A binder for this site on the head-tail adaptor protein from Caulobacteraceae faces a mixed surface, where a tryptophan and a leucine lie among arginines and acidic side chains. The problem is to cover the greasy parts while leaving polar groups with partners to replace the water they lose. All structures and outcomes here come from a prediction model, and real binding may differ.

Target: MTSARDLRELVTFEARREDANGDPLGPFEPVMDVWAKLVWLRGSETAVQQRLEGRQPVAIVVRSNRAARLITAAWRAVLTNDDDQVLNITSVSPARDRGFIEILAVMGGATG

Starting binder: HREIEELRREIERWEEKLQQLQDAPGQVNMRELSPEQRRRYRRQMREQMERMERELERLERELEELERQ

The predicted pose of the binder on its target:
Amino acid sequence: MTSARDLRELVTFEARREDANGDPLGPFEPVMDVWAKLVWLRGSETAVQQRLEGRQPVAIVVRSNRAARLITAAWRAVLTNDDDQVLNITSVSPARDRGFIEILAVMGGATG
Amino acid sequence: HREIEELRREIERWEEKLQQLQDAPGQVNMRELSPEQRRRYRRQMREQMERMERELERLERELEELERQ
């Protein structure tokens, strides 16, 4: 029960509309908001390497329900409470805790 | 002991409300809302979560106080 109580951050997930070939037809647009836990990753060798490159890896943990299972690595997340900070999703997988999804993402880096 | 049981039932109801609050945003198609409507919705959701958190803190303090007796 403690882990469910950790889902206190409201995160916006965005996606682009796509044509029949999977090519984007426009900008990212909001699709849904999900309550999440944010885990700022800093201790692994991979996380340290990304931070040296100006990237901040983050794990976004959400409850595994029908809506959340639509999220893919082609989507992105936005922290609307933090000056609309963008998190570029790198993977989506089941979390260790049963009933949750772990979404790995990166804030910052080579967008410009 | 009866007060303790009542507080534990209130915490159970709180957990049910939490699950409802956590499920609610996924049921809303954000594409159908204007930017202003999205901001209002998010503000309402955050205010509800803050109220939920304060309520749990109060309940847990009362329960801890009674269990000390």

The binder has two helices joined by a loop. Each trial makes swaps in the template, the best binder so far, and is compared with it.

## Trial 1: M30L

The binder's loop residue M30 lies along target P30, V31, M32 and D33, with a backbone hydrogen bond to V31. Swapping it for leucine leaves predicted binding about the same, so the template stays. Leucine keeps these contacts, probably because it is similarly hydrophobic and the hydrogen bond needs only the backbone.

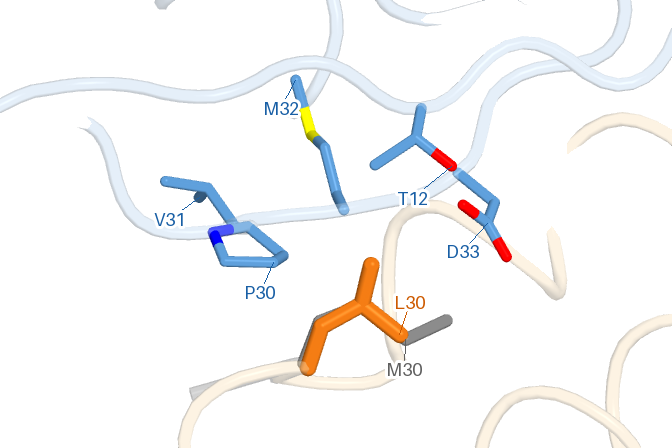
M30L beside target P30 to D33, with the old side chain gray, the new one orange and target residues blue. Each close-up shows one of several predicted models, with close polar atoms joined by dashes; the description keeps to bonds found in a majority of the models.

## Trial 2: R42E

On the second helix, binder R42 rests against target L10 and T80, hydrogen-bonds to T12 and forms a salt bridge with D33. Reversing its charge is predicted to diminish binding, and the swap is dropped. Glutamate gains a hydrogen bond to target N81, but the binder shifts and loses backbone bonds to V31 and W35. Losing the salt bridge and approaching the target's acidic E9 probably both hurt.

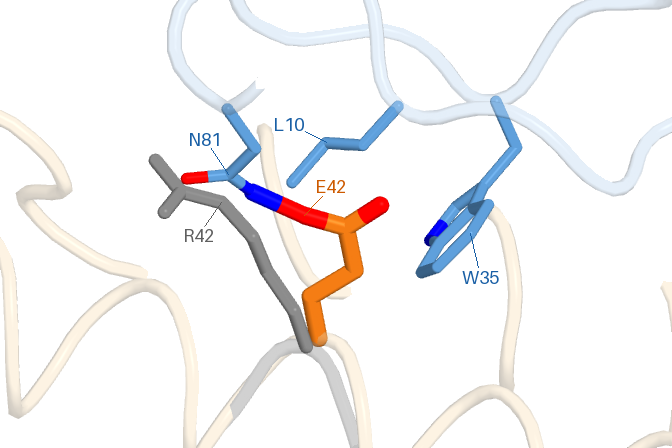
R42E near target L10, W35 and N81, with the old binder laid onto the new pose.

## Trial 3: R42Y

Tyrosine now replaces the same arginine, the partner of target D33. The calculation strongly disfavors it and cannot place the binder reliably. A rigid, neutral ring presumably cannot reproduce arginine's reach and charge, so R42 remains.

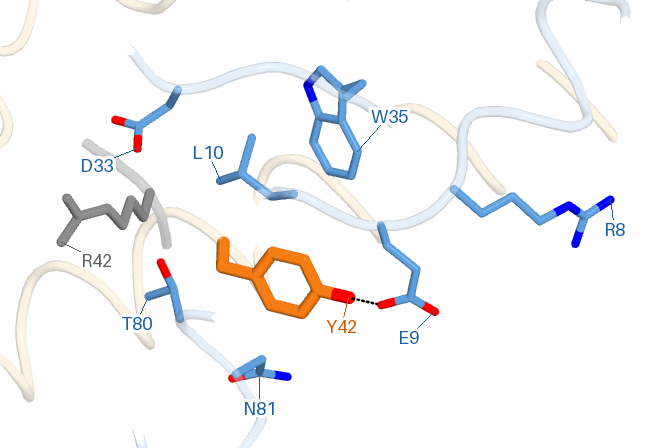
R42Y with target L10, D33, W35 and T80.

## Trial 4: R38T, Y41Q, R46P, E53K

Along the second helix, binder R38 touches target P30, Y41 grazes D33, R46 contacts T80 and N81, and E53 pairs with R8. With all four swapped, predicted binding is far weaker and the pose uncertain, so none is kept. Proline may disrupt the helix and lysine may repel target R8, but their effects cannot be separated.

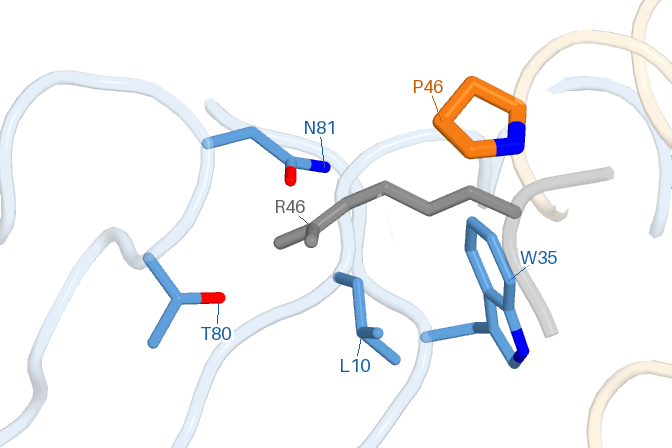
R46P with target L10, W35, T80 and N81.

## Trial 5: Y41F, M49F

Both swaps put phenylalanine on the second helix, where binder Y41 skims target D33 and M49 lies against W35. The pair is predicted to boost binding and enters the template. F41 still makes little contact, whereas F49 reaches both target W35 and R8. A flat ring suits tryptophan and arginine neighbors, making F49 the likelier contributor, though this trial does not isolate it.

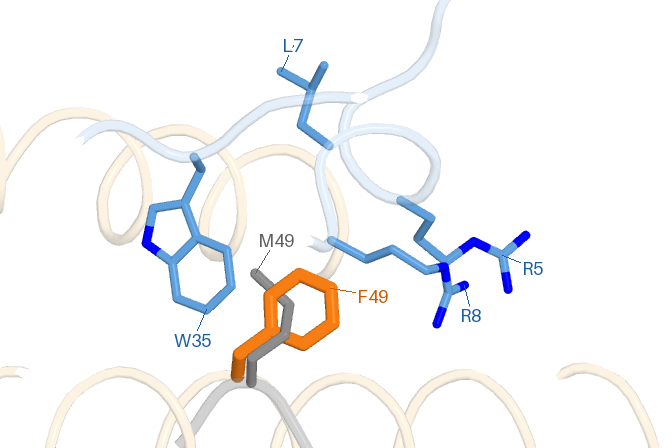
M49F with target R5, L7, R8 and W35.

## Trial 6: E15R, D23E, F49K, E53R

Binder E15 brushes target A4 and R5, D23 bonds to R63 and N65, F49 covers R8 and W35, and E53 pairs with R8. The swapped design is predicted to bind much more weakly, has no dependable pose and is discarded. Added positive charge facing the target's arginines is a plausible cause.

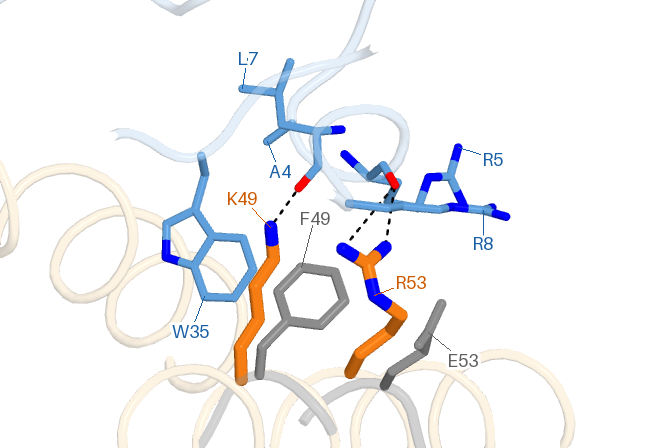
F49K and E53R with target R5, R8 and W35.

## Trial 7: F49L

Leucine replaces the binder ring that spans target R8 and W35. Predicted binding is weaker, and F49 stays. Leucine touches W35 but no longer reaches R8, suggesting that the ring's breadth matters beyond simple greasiness.

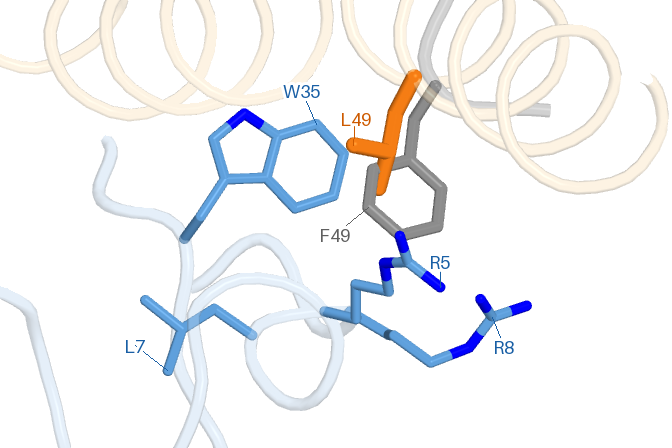
F49L with target R5, L7, R8 and W35.

## Trial 8: Q22H

On the first helix, binder Q22 nestles against target A4, L7 and W35, hydrogen-bonding to R63 and the backbone of A4 and L7. Histidine is disfavored by the calculation and set aside. It keeps everything except the bond to R63, which glutamine's flexible amide seems better shaped to make.

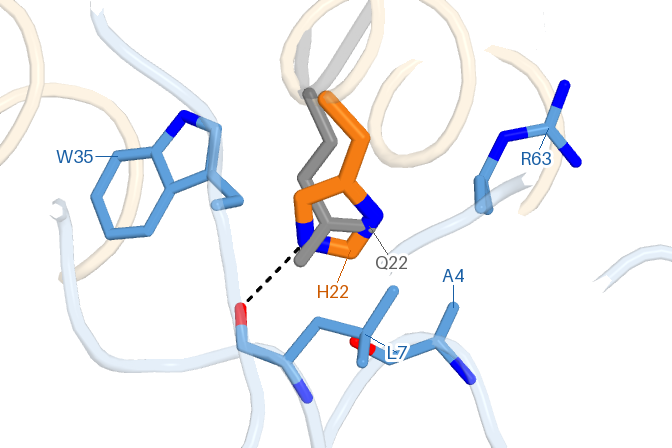
Q22H with target A4, L7, W35 and R63.

## Trial 9: R42K, M45F, L56Y, E60D

Binder R42 pairs with target D33, M45 grazes L10 and W35, L56 leans on R5, and E60 forms a salt bridge with R5. Together the swaps are predicted to diminish binding sharply, leaving the template unchanged. F45 and Y56 pack against the target, but K42 and the shorter D60 lose their salt bridges. Keeping a charge may not suffice when its reach changes.

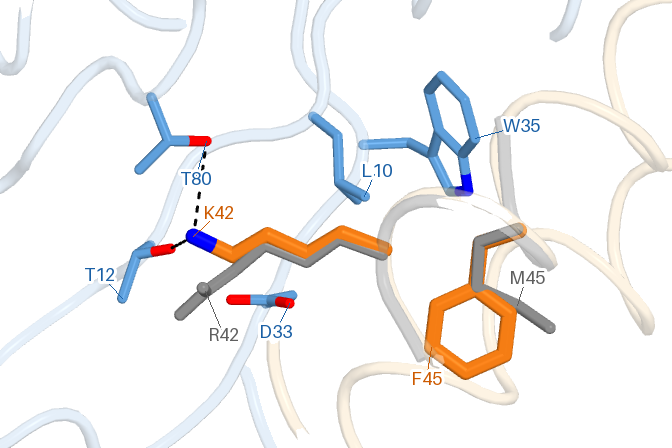
R42K and M45F with target L10, T12, D33 and W35.

## Trial 10: E15N, D23P, M30A, R42N

Binder E15 lies near target R5, D23 pairs with R63, M30 follows the P30 to D33 stretch, and R42 pairs with D33. The calculation heavily disfavors this set, which yields no trustworthy pose and is dropped. Lost salt bridges and reduced loop packing could each contribute.

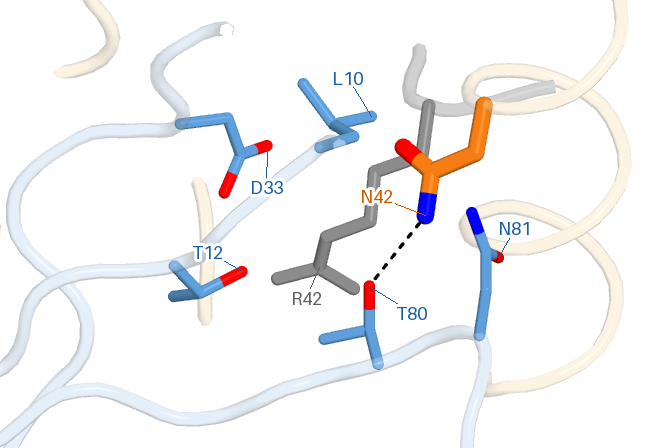
R42N with target L10, T12, D33 and T80.

## Trial 11: D23Q, R31I, M45I, F49D

Binder D23 and R31 form salt bridges with target R63 and E29, respectively, while M45 skims L10 and F49 covers R8 and W35. Predicted binding is much weaker after these swaps, and none survives. With the pose unresolved, one can only suspect the lost charge pairs and an aspartate beside the target's tryptophan.

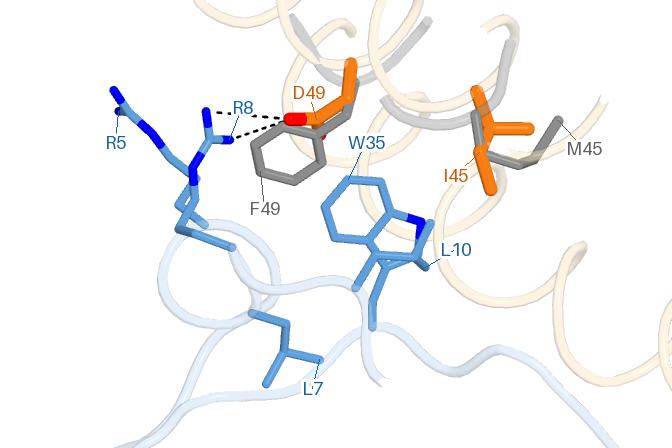
F49D and M45I with target R8, L10 and W35.

## Trial 12: Q22L, D23I

Hydrophobic side chains replace binder Q22, which bonds to the target backbone and R63, and D23, which bonds to R63 and N65. This design is predicted to bind more weakly and is not retained. L22 preserves the packing without the hydrogen bonds, and I23 makes no lasting contact. This patch appears to need polar partners.

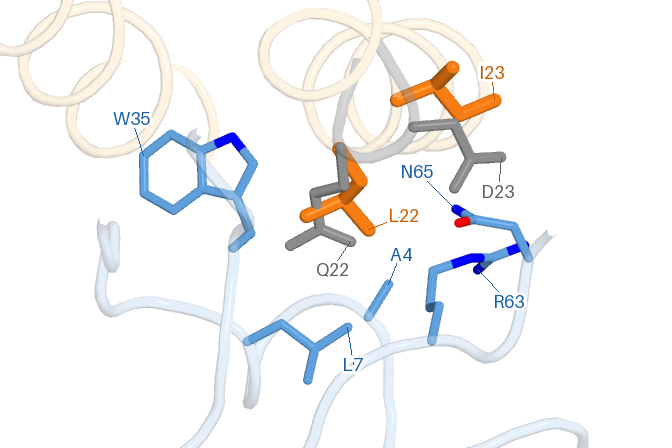
Q22L and D23I with target A4, L7, W35, R63 and N65.

## Trial 13: R46S, E53Q

Binder R46 hydrogen-bonds to target T80 and the L10 backbone, while E53 pairs with R8. The two swaps are predicted to diminish binding, so the template stands. Serine only grazes target W35 and N81, and glutamine rests on R5 without the R8 salt bridge. Lost reach, lost charge or both may be responsible.

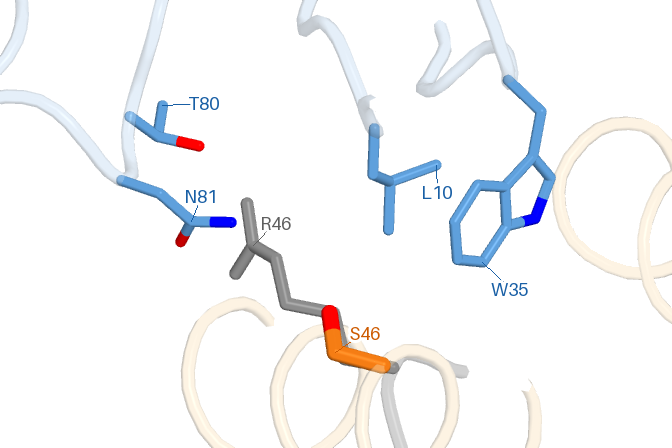
R46S with target L10, W35, T80 and N81.

## Trial 14: Q22Y, R31I

Binder Q22 sits among target A4, L7, W35 and R63, and loop residue R31 pairs with E29. Predicted binding is far weaker with both swapped, and the pair is abandoned. The placement is uncertain, but tyrosine may crowd glutamine's niche, and isoleucine cannot form a salt bridge.

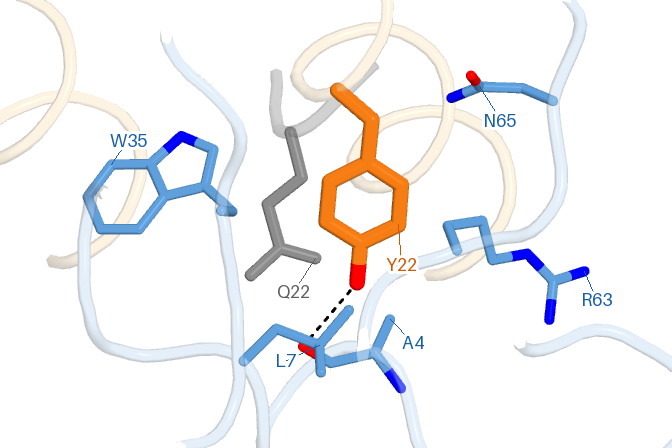
Q22Y with target A4, L7, W35 and R63.

## Trial 15: M45Q

Glutamine replaces binder M45, which only brushes target L10 and W35. The swap is favored by the calculation and joins the template. Q45 touches those residues just as lightly, while binder L21 now packs against target W35. The contacts offer no clear explanation for the gain.

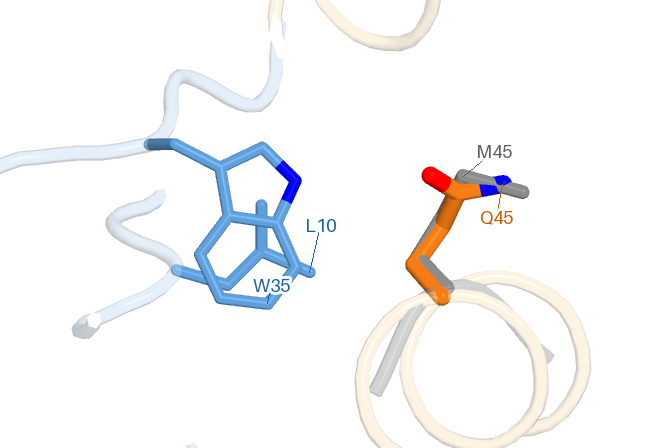
M45Q with target L10 and W35.

## Trial 16: M52F

Binder M52, on the second helix, has no persistent contact with the target. Phenylalanine leaves predicted binding essentially unchanged and is not adopted. The ring finds no partner either, which probably explains the indifference.

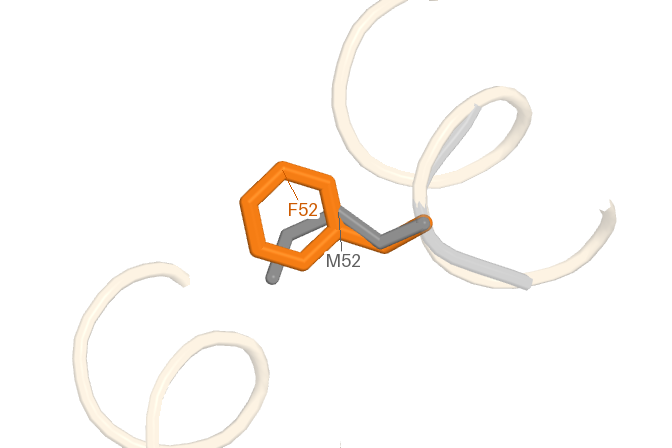
M52F, with no target residue close enough to be drawn.

## Trial 17: Q22F, R31N, R38Y, E57Q

Binder Q22 bonds to the target backbone and R63, R31 pairs with E29, R38 touches P30, and E57 skims R5. This combination is predicted to bind far more weakly and is dropped. No reliable pose emerges, though phenylalanine's inability to supply Q22's hydrogen bonds is one candidate cause.

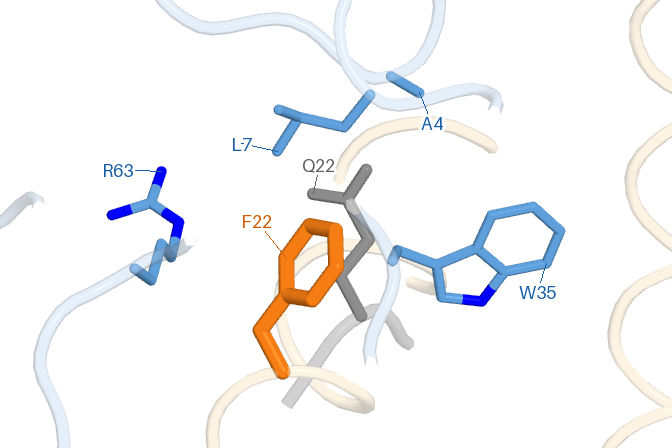
Q22F with target A4, L7, W35 and R63.

## Trial 18: L21F, P25A, E57R, E67L

On the first helix, binder L21 touches target W35, and P25 touches L10, D33 and W35. On the second, E57 grazes target R5 and E67 has no steady partner. Predicted binding is stronger, and all four swaps are kept.

F21 lies against target W35, A25 makes only faint contact, and R57 and L67 make no lasting contact. Binder F41 now packs on target D33, and Q45 hydrogen-bonds to W35. Aromatic packing or a more regular helix without proline may help, but no single swap can be credited.

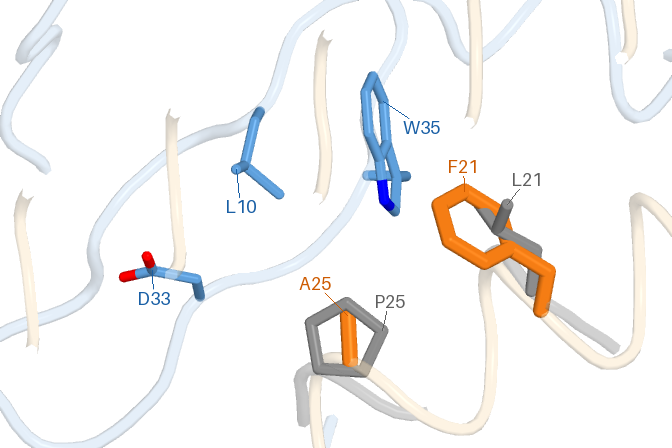
P25A and L21F with target L10, D33 and W35.

## What this target wants

The best design combines Y41F, M49F, M45Q, L21F, P25A, E57R and E67L. It is predicted to bind far more tightly than the starting binder, with a confidently modelled interface.

Final binder: HREIEELRREIERWEEKLQQFQDAAGQVNMRELSPEQRRRFRRQQREQFERMERELRRLERELEELLRQ

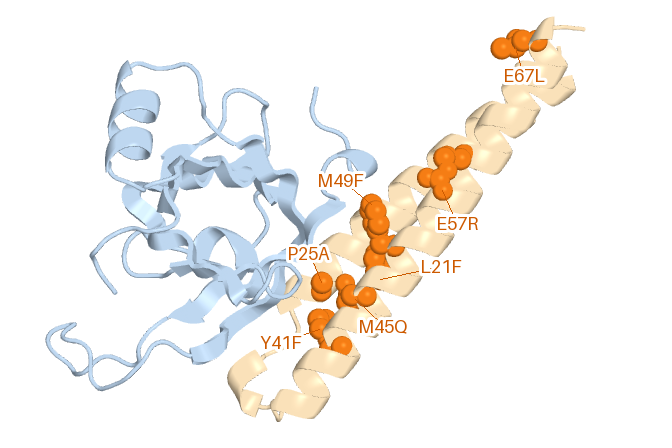
The final complex, with the target pale blue, the binder pale orange and side chains that differ from the start as orange spheres.

The predictions favor surrounding target W35 with aromatic and amide side chains. The binder's phenylalanine at 49 also reaches target R8, and glutamine is preferred to methionine at 45. F21 fits this picture, although it was never tested alone.

They also favor well-placed polar groups: binder Q22 for the target backbone and R63, and R42 for target D33. Grouped swaps give less direct support to a long hydrogen-bond donor at binder 46 and to acids at 23, 53 and 60, facing target R63, R8 and R5, respectively. The binder's loop accepts methionine or leucine at 30.

The calculations argue against replacing binder Q22 or R42, shrinking F49 and, more tentatively, putting positive charges or helix-breaking prolines opposite the target's contact residues.